Client: The target is the protein NATD1 from Schistocerca, possibly just one domain of it.

Target sequence: MLRRSARILARTVKPNASTTAIMQFSTDALEVSHDKSVKEFFITLGKERAVLQYDEDACGVVDLLHTEVPSIFQGKGVGRILAKAAFDYVHNNELKMKLTCDYLQKAIDSFPEYKKIVVN

Starting minibinder: NEILRFFIRMIRNVEYYPYEVRRRFRYFYRRYEEGGEAELERYVRRNPSAFRALYRRYYYYFLALQ

Computed backbone of the complex, before any changes:
């Protein structure tokens, strides 16, 4: 009987002197990367990327702007994975967020615990 | 619509923007590049909040470039 391997990754996320931070949380095959220098979360599969773009103001509000998921990613829950990564980032850094992204305005209903950090 | 027509002008001039600004436009620009005004309009209709935010954020930036 073949069983899928489960990999439990415990990651310590620490600030460093670099202007770019890539945070990875994975218990599955898809990894989310976070590039702070261009303000994006992304998942790469071959030559394709699913991307969540954001901006951050001086007042500690993260504006989650837009999500693009190419068709090769459809049916794999990639939008939800990106959403969770972005929401976790905002929550873990004690920030607030705006849901400018049309997808995230719907996705937030699957993460009711994060509704309290949403601002208008 | 007037706002969409102005946005198309913003898209047509994307090559003159700084890299960071071009990255903000890239998915809307790609839809325009692939399918013209009709495809861009469909994409805007699917992403109205992202469209309005992009338009409002860079409207005056584009005017200054003119």
């Amino acid at each position: 009987m073949l069983r899928r391997s489960a990999r439990i990754l415990a990651r310590t996320v620490k600030p460093n002197a670099s202007t770019t931070a890539i945070m990875q949380f994975s218990t599955d095959a898809l990894e989310v990367s976070h590039d702070k220098s261009v303000k994006e979360f992304f998942i790469t599969l071959g030559k394709e990327r699913a991307v969540l773009q954001y901006d951050e103001d001086a007042c500690g509000v993260v504006d989650l702007l837009h999500t693009e998921v190419p068709s090769i990613f459809q049916g794999k829950g990639v939008g939800r994975i990106l959403a969770k990564a972005a929401f976790d980032y905002v929550h873990n850094n004690e920030l607030k967020m705006k849901l400018t992204c049309d997808y995230l305005q719907k996705a937030i209903d699957s993460f009711p615990e994060y509704k309290k950090i949403v601002v208008n | 619509n007037e706002i969409l027509r102005f946005f198309i002008r913003m898209i047509r001039n994307v090559e003159y923007y700084p890299y960071e600004v071009r990255r903000r436009f890239r998915y809307f620009y790609r839809r325009y590049e692939e399918g013209g005004e009709a495809e861009l309009e469909r994409y805007v209709r699917r992403n109205p909040s992202a469209f309005r935010a992009l338009y409002r954020r860079y409207y005056y930036y584009f005017l200054a470039l003119q």

Consultant: All structures and binding changes here are computed predictions, not lab measurements.

Client: The first trial gives the binder lysine in place of Arg30 on helix 2, plus leucine in place of Ser49 and tyrosine in place of Arg57 on helix 4. What happens?

Consultant: Predicted binding is greatly reduced, so the starting design remains the running best. Lys30 keeps the salt bridge to target Glu68. Leu49 rests against target Asp102 and Gln105 without serine's side-chain hydrogen bonds, and Tyr57 gives up salt bridges to target Asp55 and Asp63. The binder also shifts. Those polar losses are plausible causes, but no swap is isolated.

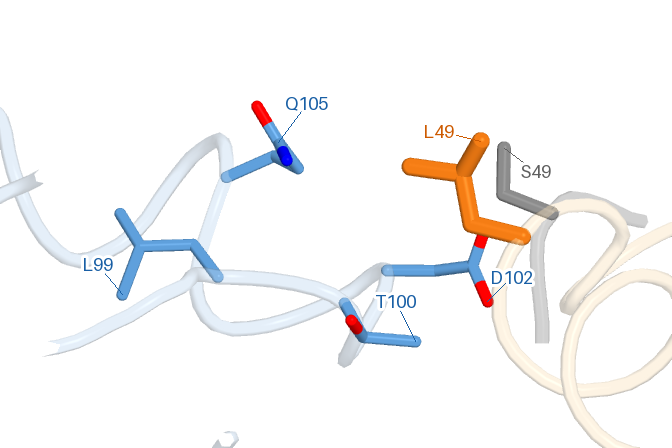
Leucine (orange) in place of Ser49 (gray, old binder overlaid on the new pose), near target Asp102 and Gln105 (blue). The close-ups each come from a single predicted structure, whose polar contacts are dashed; only those that persist from model to model count as bonds in the text.

Client: What about aspartate in place of Asn47, in the binder's loop before helix 4?

Consultant: It ranks far worse. Asn47 lies against target His66, whereas with aspartate the binder cannot be placed reliably. Repulsion from target Asp102 is conceivable, but there are no dependable new contacts to judge by.

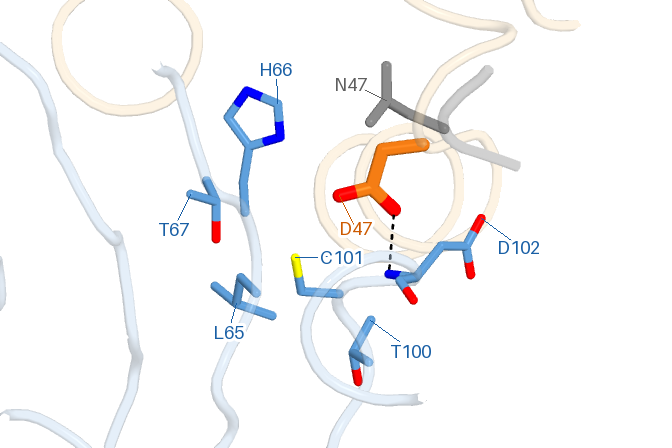
Aspartate in place of Asn47, with target His66 and Asp102.

Client: And methionine in place of Arg26, on binder helix 2?

Consultant: Predicted binding is essentially unchanged, and the swap is not kept. The salt bridge to target Glu40 disappears, methionine finds no lasting partner, and the binder shifts. That bridge appears dispensable, perhaps because binder Arg23 also pairs with Glu40.

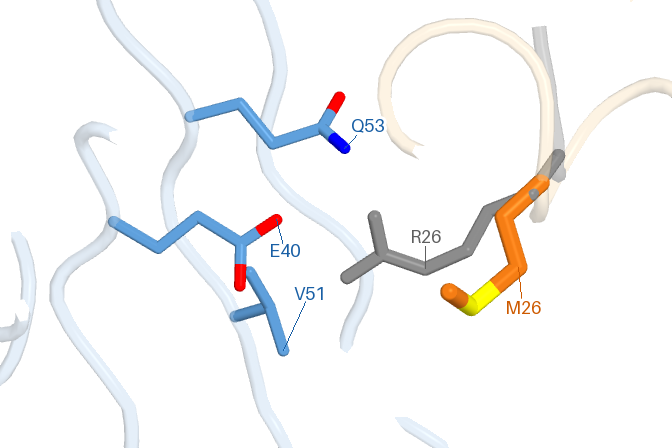
Methionine in place of Arg26, with target Glu40, Val51 and Gln53.

Client: How does phenylalanine in place of Tyr27, on the same helix, fare?

Consultant: It outperforms the start in silico and becomes the running best. Without its hydroxyl, the ring still sits against target Val51, Gln53 and Glu68, though it leaves His66. Binder Arg24 also gains a salt bridge to target Asp55. The ring seems to be the useful part, covering valine and the carbon stretches of the polar side chains.

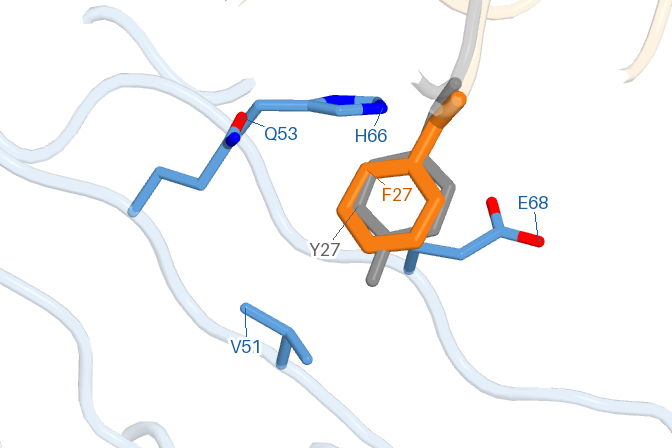
Phenylalanine in place of Tyr27, with target Val51, Gln53, His66 and Glu68.

Client: What does histidine in place of Asn47 do in the binder's loop?

Consultant: The predicted effect is strongly negative, so asparagine stays. Both residues lean on target His66, and the contacts do not explain the drop.

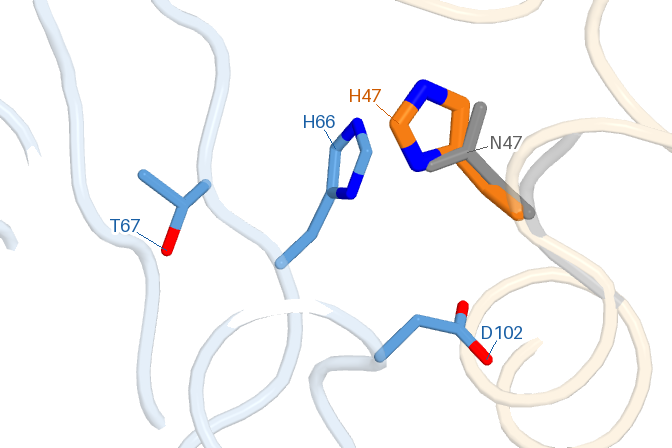
Histidine in place of Asn47, old binder overlaid on the new pose, with target His66 and Asp102.

Client: Suppose the binder takes lysine in place of Tyr43 on helix 3, with asparagine in place of Ser49 and threonine in place of Ala50 on helix 4.

Consultant: Predicted binding is improved, and all three join the running best. Tyr43 hydrogen-bonds to target His66 and Glu68, while Lys43 forms a salt bridge with Glu68. Asn49 keeps the hydrogen bonds to target Asp102 and nestles against it, but drops the one to Gln105. Thr50 retains alanine's contacts with target His66 and Asp102, and its hydroxyl adds a bond to the backbone of Leu65. These polar groups plausibly suit this acidic patch, though the credit cannot be divided.

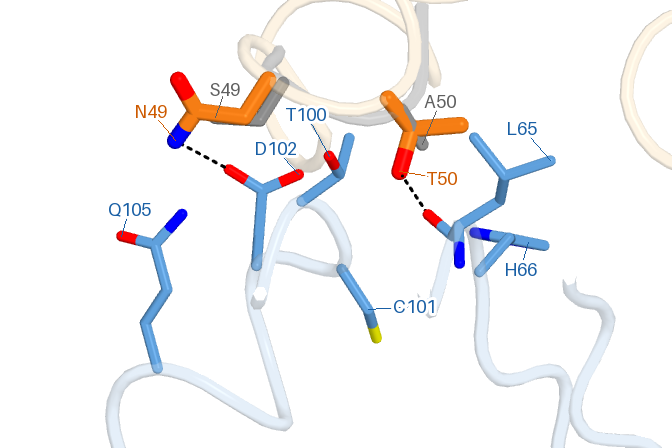
Asparagine in place of Ser49 and threonine in place of Ala50, with target Leu65, His66 and Asp102.

Client: What comes of tyrosine in place of Arg23, on binder helix 2?

Consultant: It ranks worse than the running best. Arginine touches target Val38, pairs with Glu40 and makes a backbone hydrogen bond to Gln53. Tyrosine still reaches the first two, but offers Glu40 only a neutral hydrogen bond, which suggests that charge helps here.

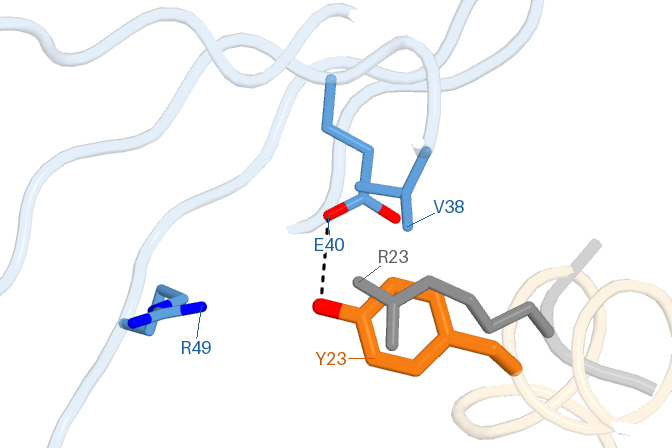
Tyrosine in place of Arg23, with target Val38 and Glu40.

Client: How about histidine in place of Arg30 on binder helix 2, with arginine in place of Pro48 and lysine in place of Ala53 on helix 4?

Consultant: The combination underperforms in silico and is dropped. Where alanine only grazes the target, Lys53 forms a salt bridge with target Asp63 and a hydrogen bond with Thr100, although it approaches the positive Lys98. Meanwhile, binder His30 loses the bridge to target Glu68, and binder Arg48 loses proline's contact with target Asp102. The losses may outweigh the gains, but each swap's share is unknown.

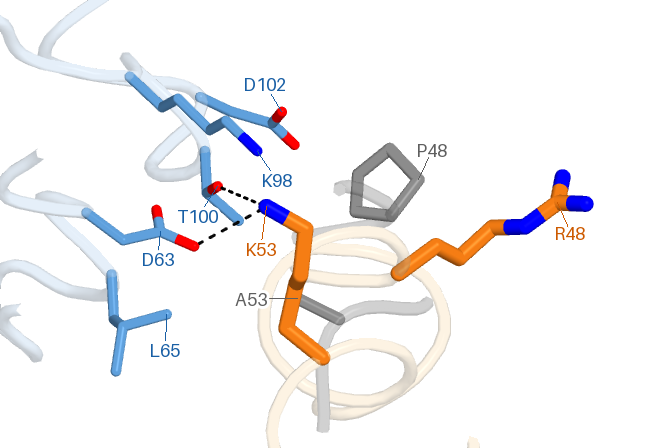
Lysine in place of Ala53 and arginine in place of Pro48, with target Asp63, Lys98, Thr100 and Asp102.

Client: And leucine in place of Phe27, on binder helix 2?

Consultant: Predicted binding is sharply reduced, so phenylalanine stays. Leucine touches target Val51 and Gln53 but no longer Glu68, which also loses its bridge to binder Arg30. Hydrophobicity alone seems insufficient, and a broad, flat ring probably spans this surface better.

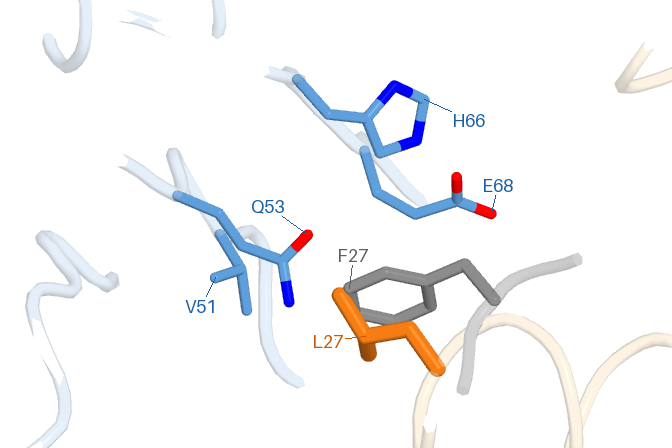
Leucine in place of Phe27, with target Val51, Gln53 and Glu68.

Client: What follows from lysine in place of Thr50, on binder helix 4?

Consultant: That design ranks far below the running best. Lysine hydrogen-bonds to target His66 and touches Thr100, but threonine's bonds to target Leu65 and Asp102 vanish and the binder docks differently. Since alanine and threonine both fit, lysine is probably too long.

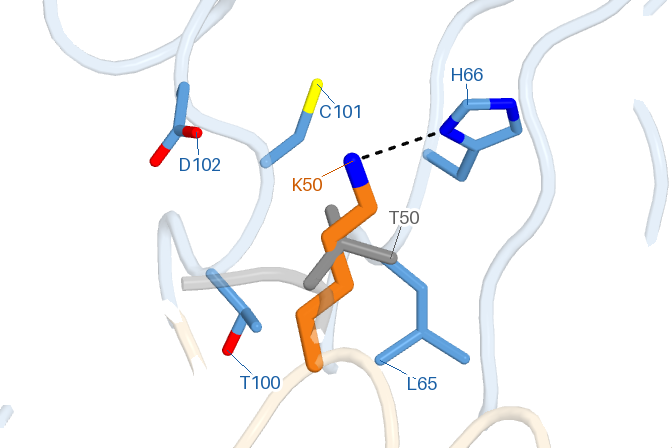
Lysine in place of Thr50, with target Leu65, His66, Thr100 and Asp102.

Client: What about phenylalanine in place of Lys43, on binder helix 3?

Consultant: The predicted effect is negative, and lysine is retained. The ring settles against target His66, but the salt bridge to Glu68 is gone. Tyrosine and lysine can each give that carboxylate a polar partner, and phenylalanine's inability to do so may be the cost.

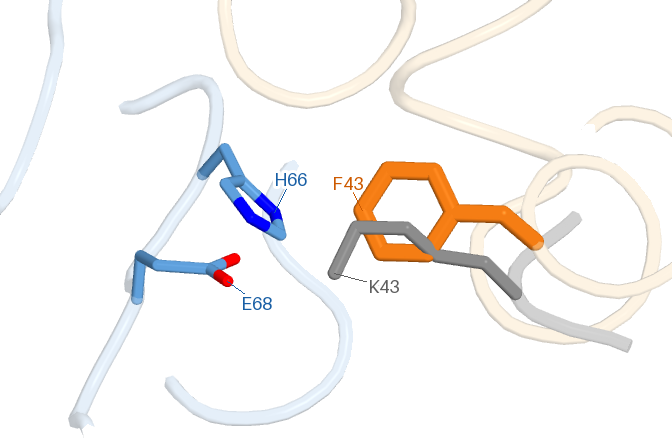
Phenylalanine in place of Lys43, with target His66 and Glu68.

Client: How does the binder do with glutamine in place of Arg23, on helix 2?

Consultant: It underperforms the running best in silico. Glutamine merely brushes target Gln53, giving up arginine's contact with Val38 and its bridge to Glu40. Taken with the tyrosine trial, this points toward a long, positive side chain here.

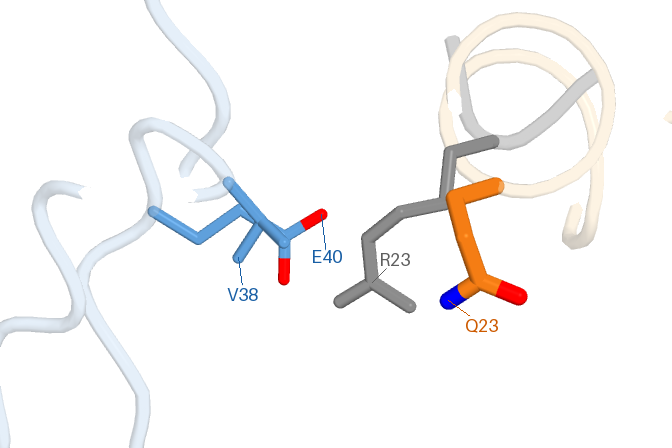
Glutamine in place of Arg23, with target Val38 and Glu40.

Client: And next door on the binder, leucine in place of Arg24?

Consultant: The predicted effect is about neutral, and arginine stays. Leucine touches target Asp55 and Leu65 but loses the salt bridge to Asp55 and the hydrogen bond to the backbone of Tyr54. It also removes a positive charge beside target Lys39, which may compensate. Binder Arg23 loses its bridge to target Glu40 too, so that bridge alone may not explain Arg23's value.

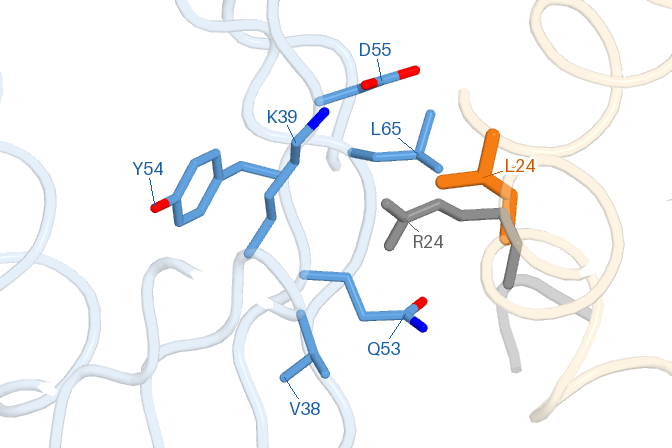
Leucine in place of Arg24, with target Lys39, Tyr54, Asp55 and Leu65.

Client: What happens with leucine in place of Phe25, also on binder helix 2?

Consultant: It ranks better and becomes the running best. Neither residue has a stable contact with the target, and the only contact change elsewhere is the loss of binder Arg23's backbone hydrogen bond to target Gln53. The contacts leave the gain unexplained, and altered packing within the binder is only a guess.

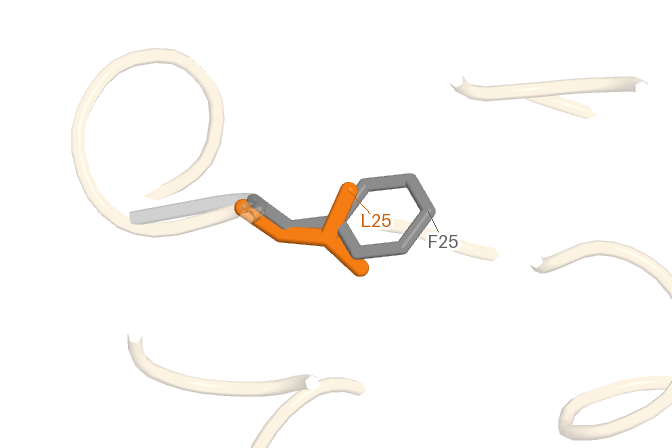
Leucine in place of Phe25, with no target residue near enough to draw.

Client: How about glutamate in place of Arg57, on binder helix 4?

Consultant: It underperforms by a wide margin in silico. Arginine bridges target Asp55 and Asp63, while glutamate holds on to neither and is probably repelled by both. Helix 2 is disturbed as well, with binder Arg24 losing hydrogen bonds to target Gln53 and Tyr54.

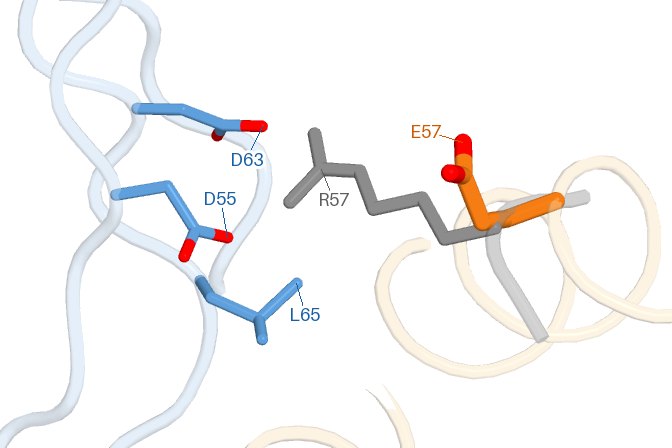
Glutamate in place of Arg57, with target Asp55 and Asp63.

Client: What does tryptophan in place of Asn47 do in the binder's loop?

Consultant: Predicted binding is much reduced. In the running best, asparagine only skims target His66 and Asp102. Tryptophan presses against both, but binder Lys43 loses its bridge to target Glu68 and binder Pro48 comes away from target Asp102. With aspartate and histidine also faring poorly, the loop may depend on a small, neutral amide.

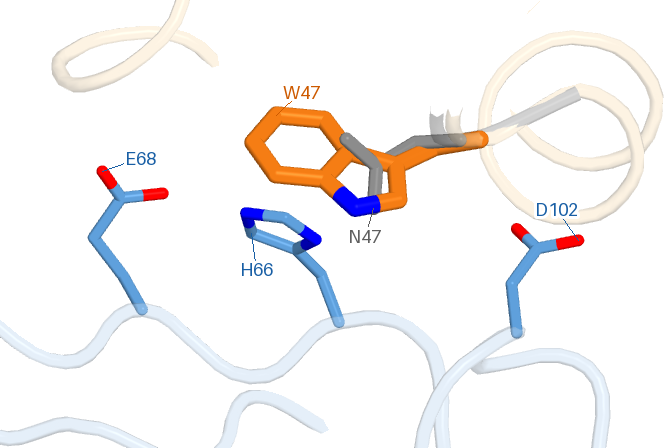
Tryptophan in place of Asn47, with target His66, Glu68 and Asp102.

Client: And tyrosine in place of Phe28, on binder helix 2?

Consultant: It ranks worse and is not kept. Tyrosine lies against target His66, which phenylalanine hardly reaches, and binder Arg57 adds contact with target Asp55. Those additions do not account for the decline.

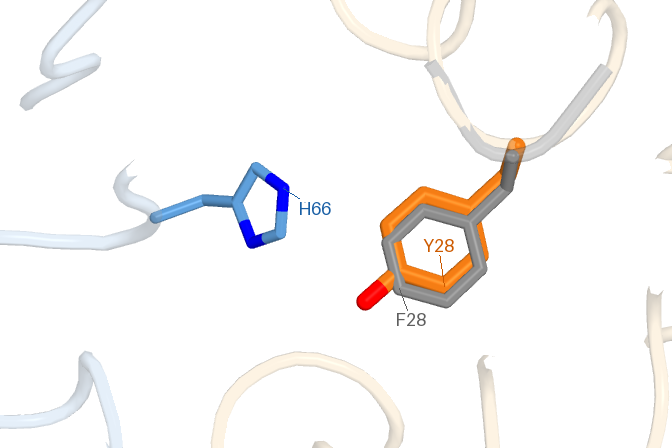
Tyrosine in place of Phe28, with target His66.

Client: Which design is best overall?

Consultant: The one with leucine in place of Phe25, phenylalanine in place of Tyr27, lysine in place of Tyr43, asparagine in place of Ser49 and threonine in place of Ala50. It ranks far better than the start, and its interface is predicted with confidence.

Final sequence: NEILRFFIRMIRNVEYYPYEVRRRLRFFYRRYEEGGEAELERKVRRNPNTFRALYRRYYYYFLALQ

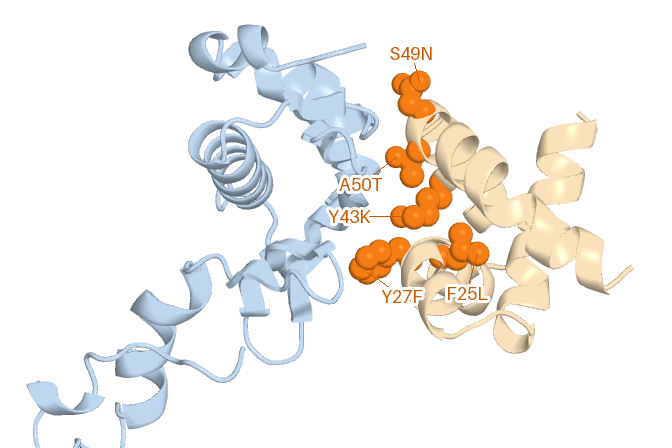
The final complex, with the target pale blue, the binder pale orange and side chains that differ from the start as orange spheres.

Client: So what does this target want from a binder?

Consultant: The predictions favor positive side chains facing its acidic residues: binder Arg57 at target Asp55 and Asp63, binder Lys43 at target Glu68, and binder Arg23 at target Glu40 and the neighboring Val38. They also favor an aromatic ring at binder position 27, preferably phenylalanine, across target Val51, Gln53 and Glu68. Around target Asp102, the preferred design uses compact residues, binder Pro48 for packing and Asn49 and Thr50 for hydrogen bonds, though much of that evidence comes from combined swaps.

Binder Arg24 and Arg26 also form salt bridges, yet tolerate leucine and methionine respectively. With little or no target contact, binder Leu25, Phe28 and Asn47 are still preferred over the alternatives tried. The predictions argue against replacing Asn47, and against giving the binder a negative charge at 57, a long side chain at 50, leucine at 27, a neutral residue at 23 or a nonpolar ring at 43.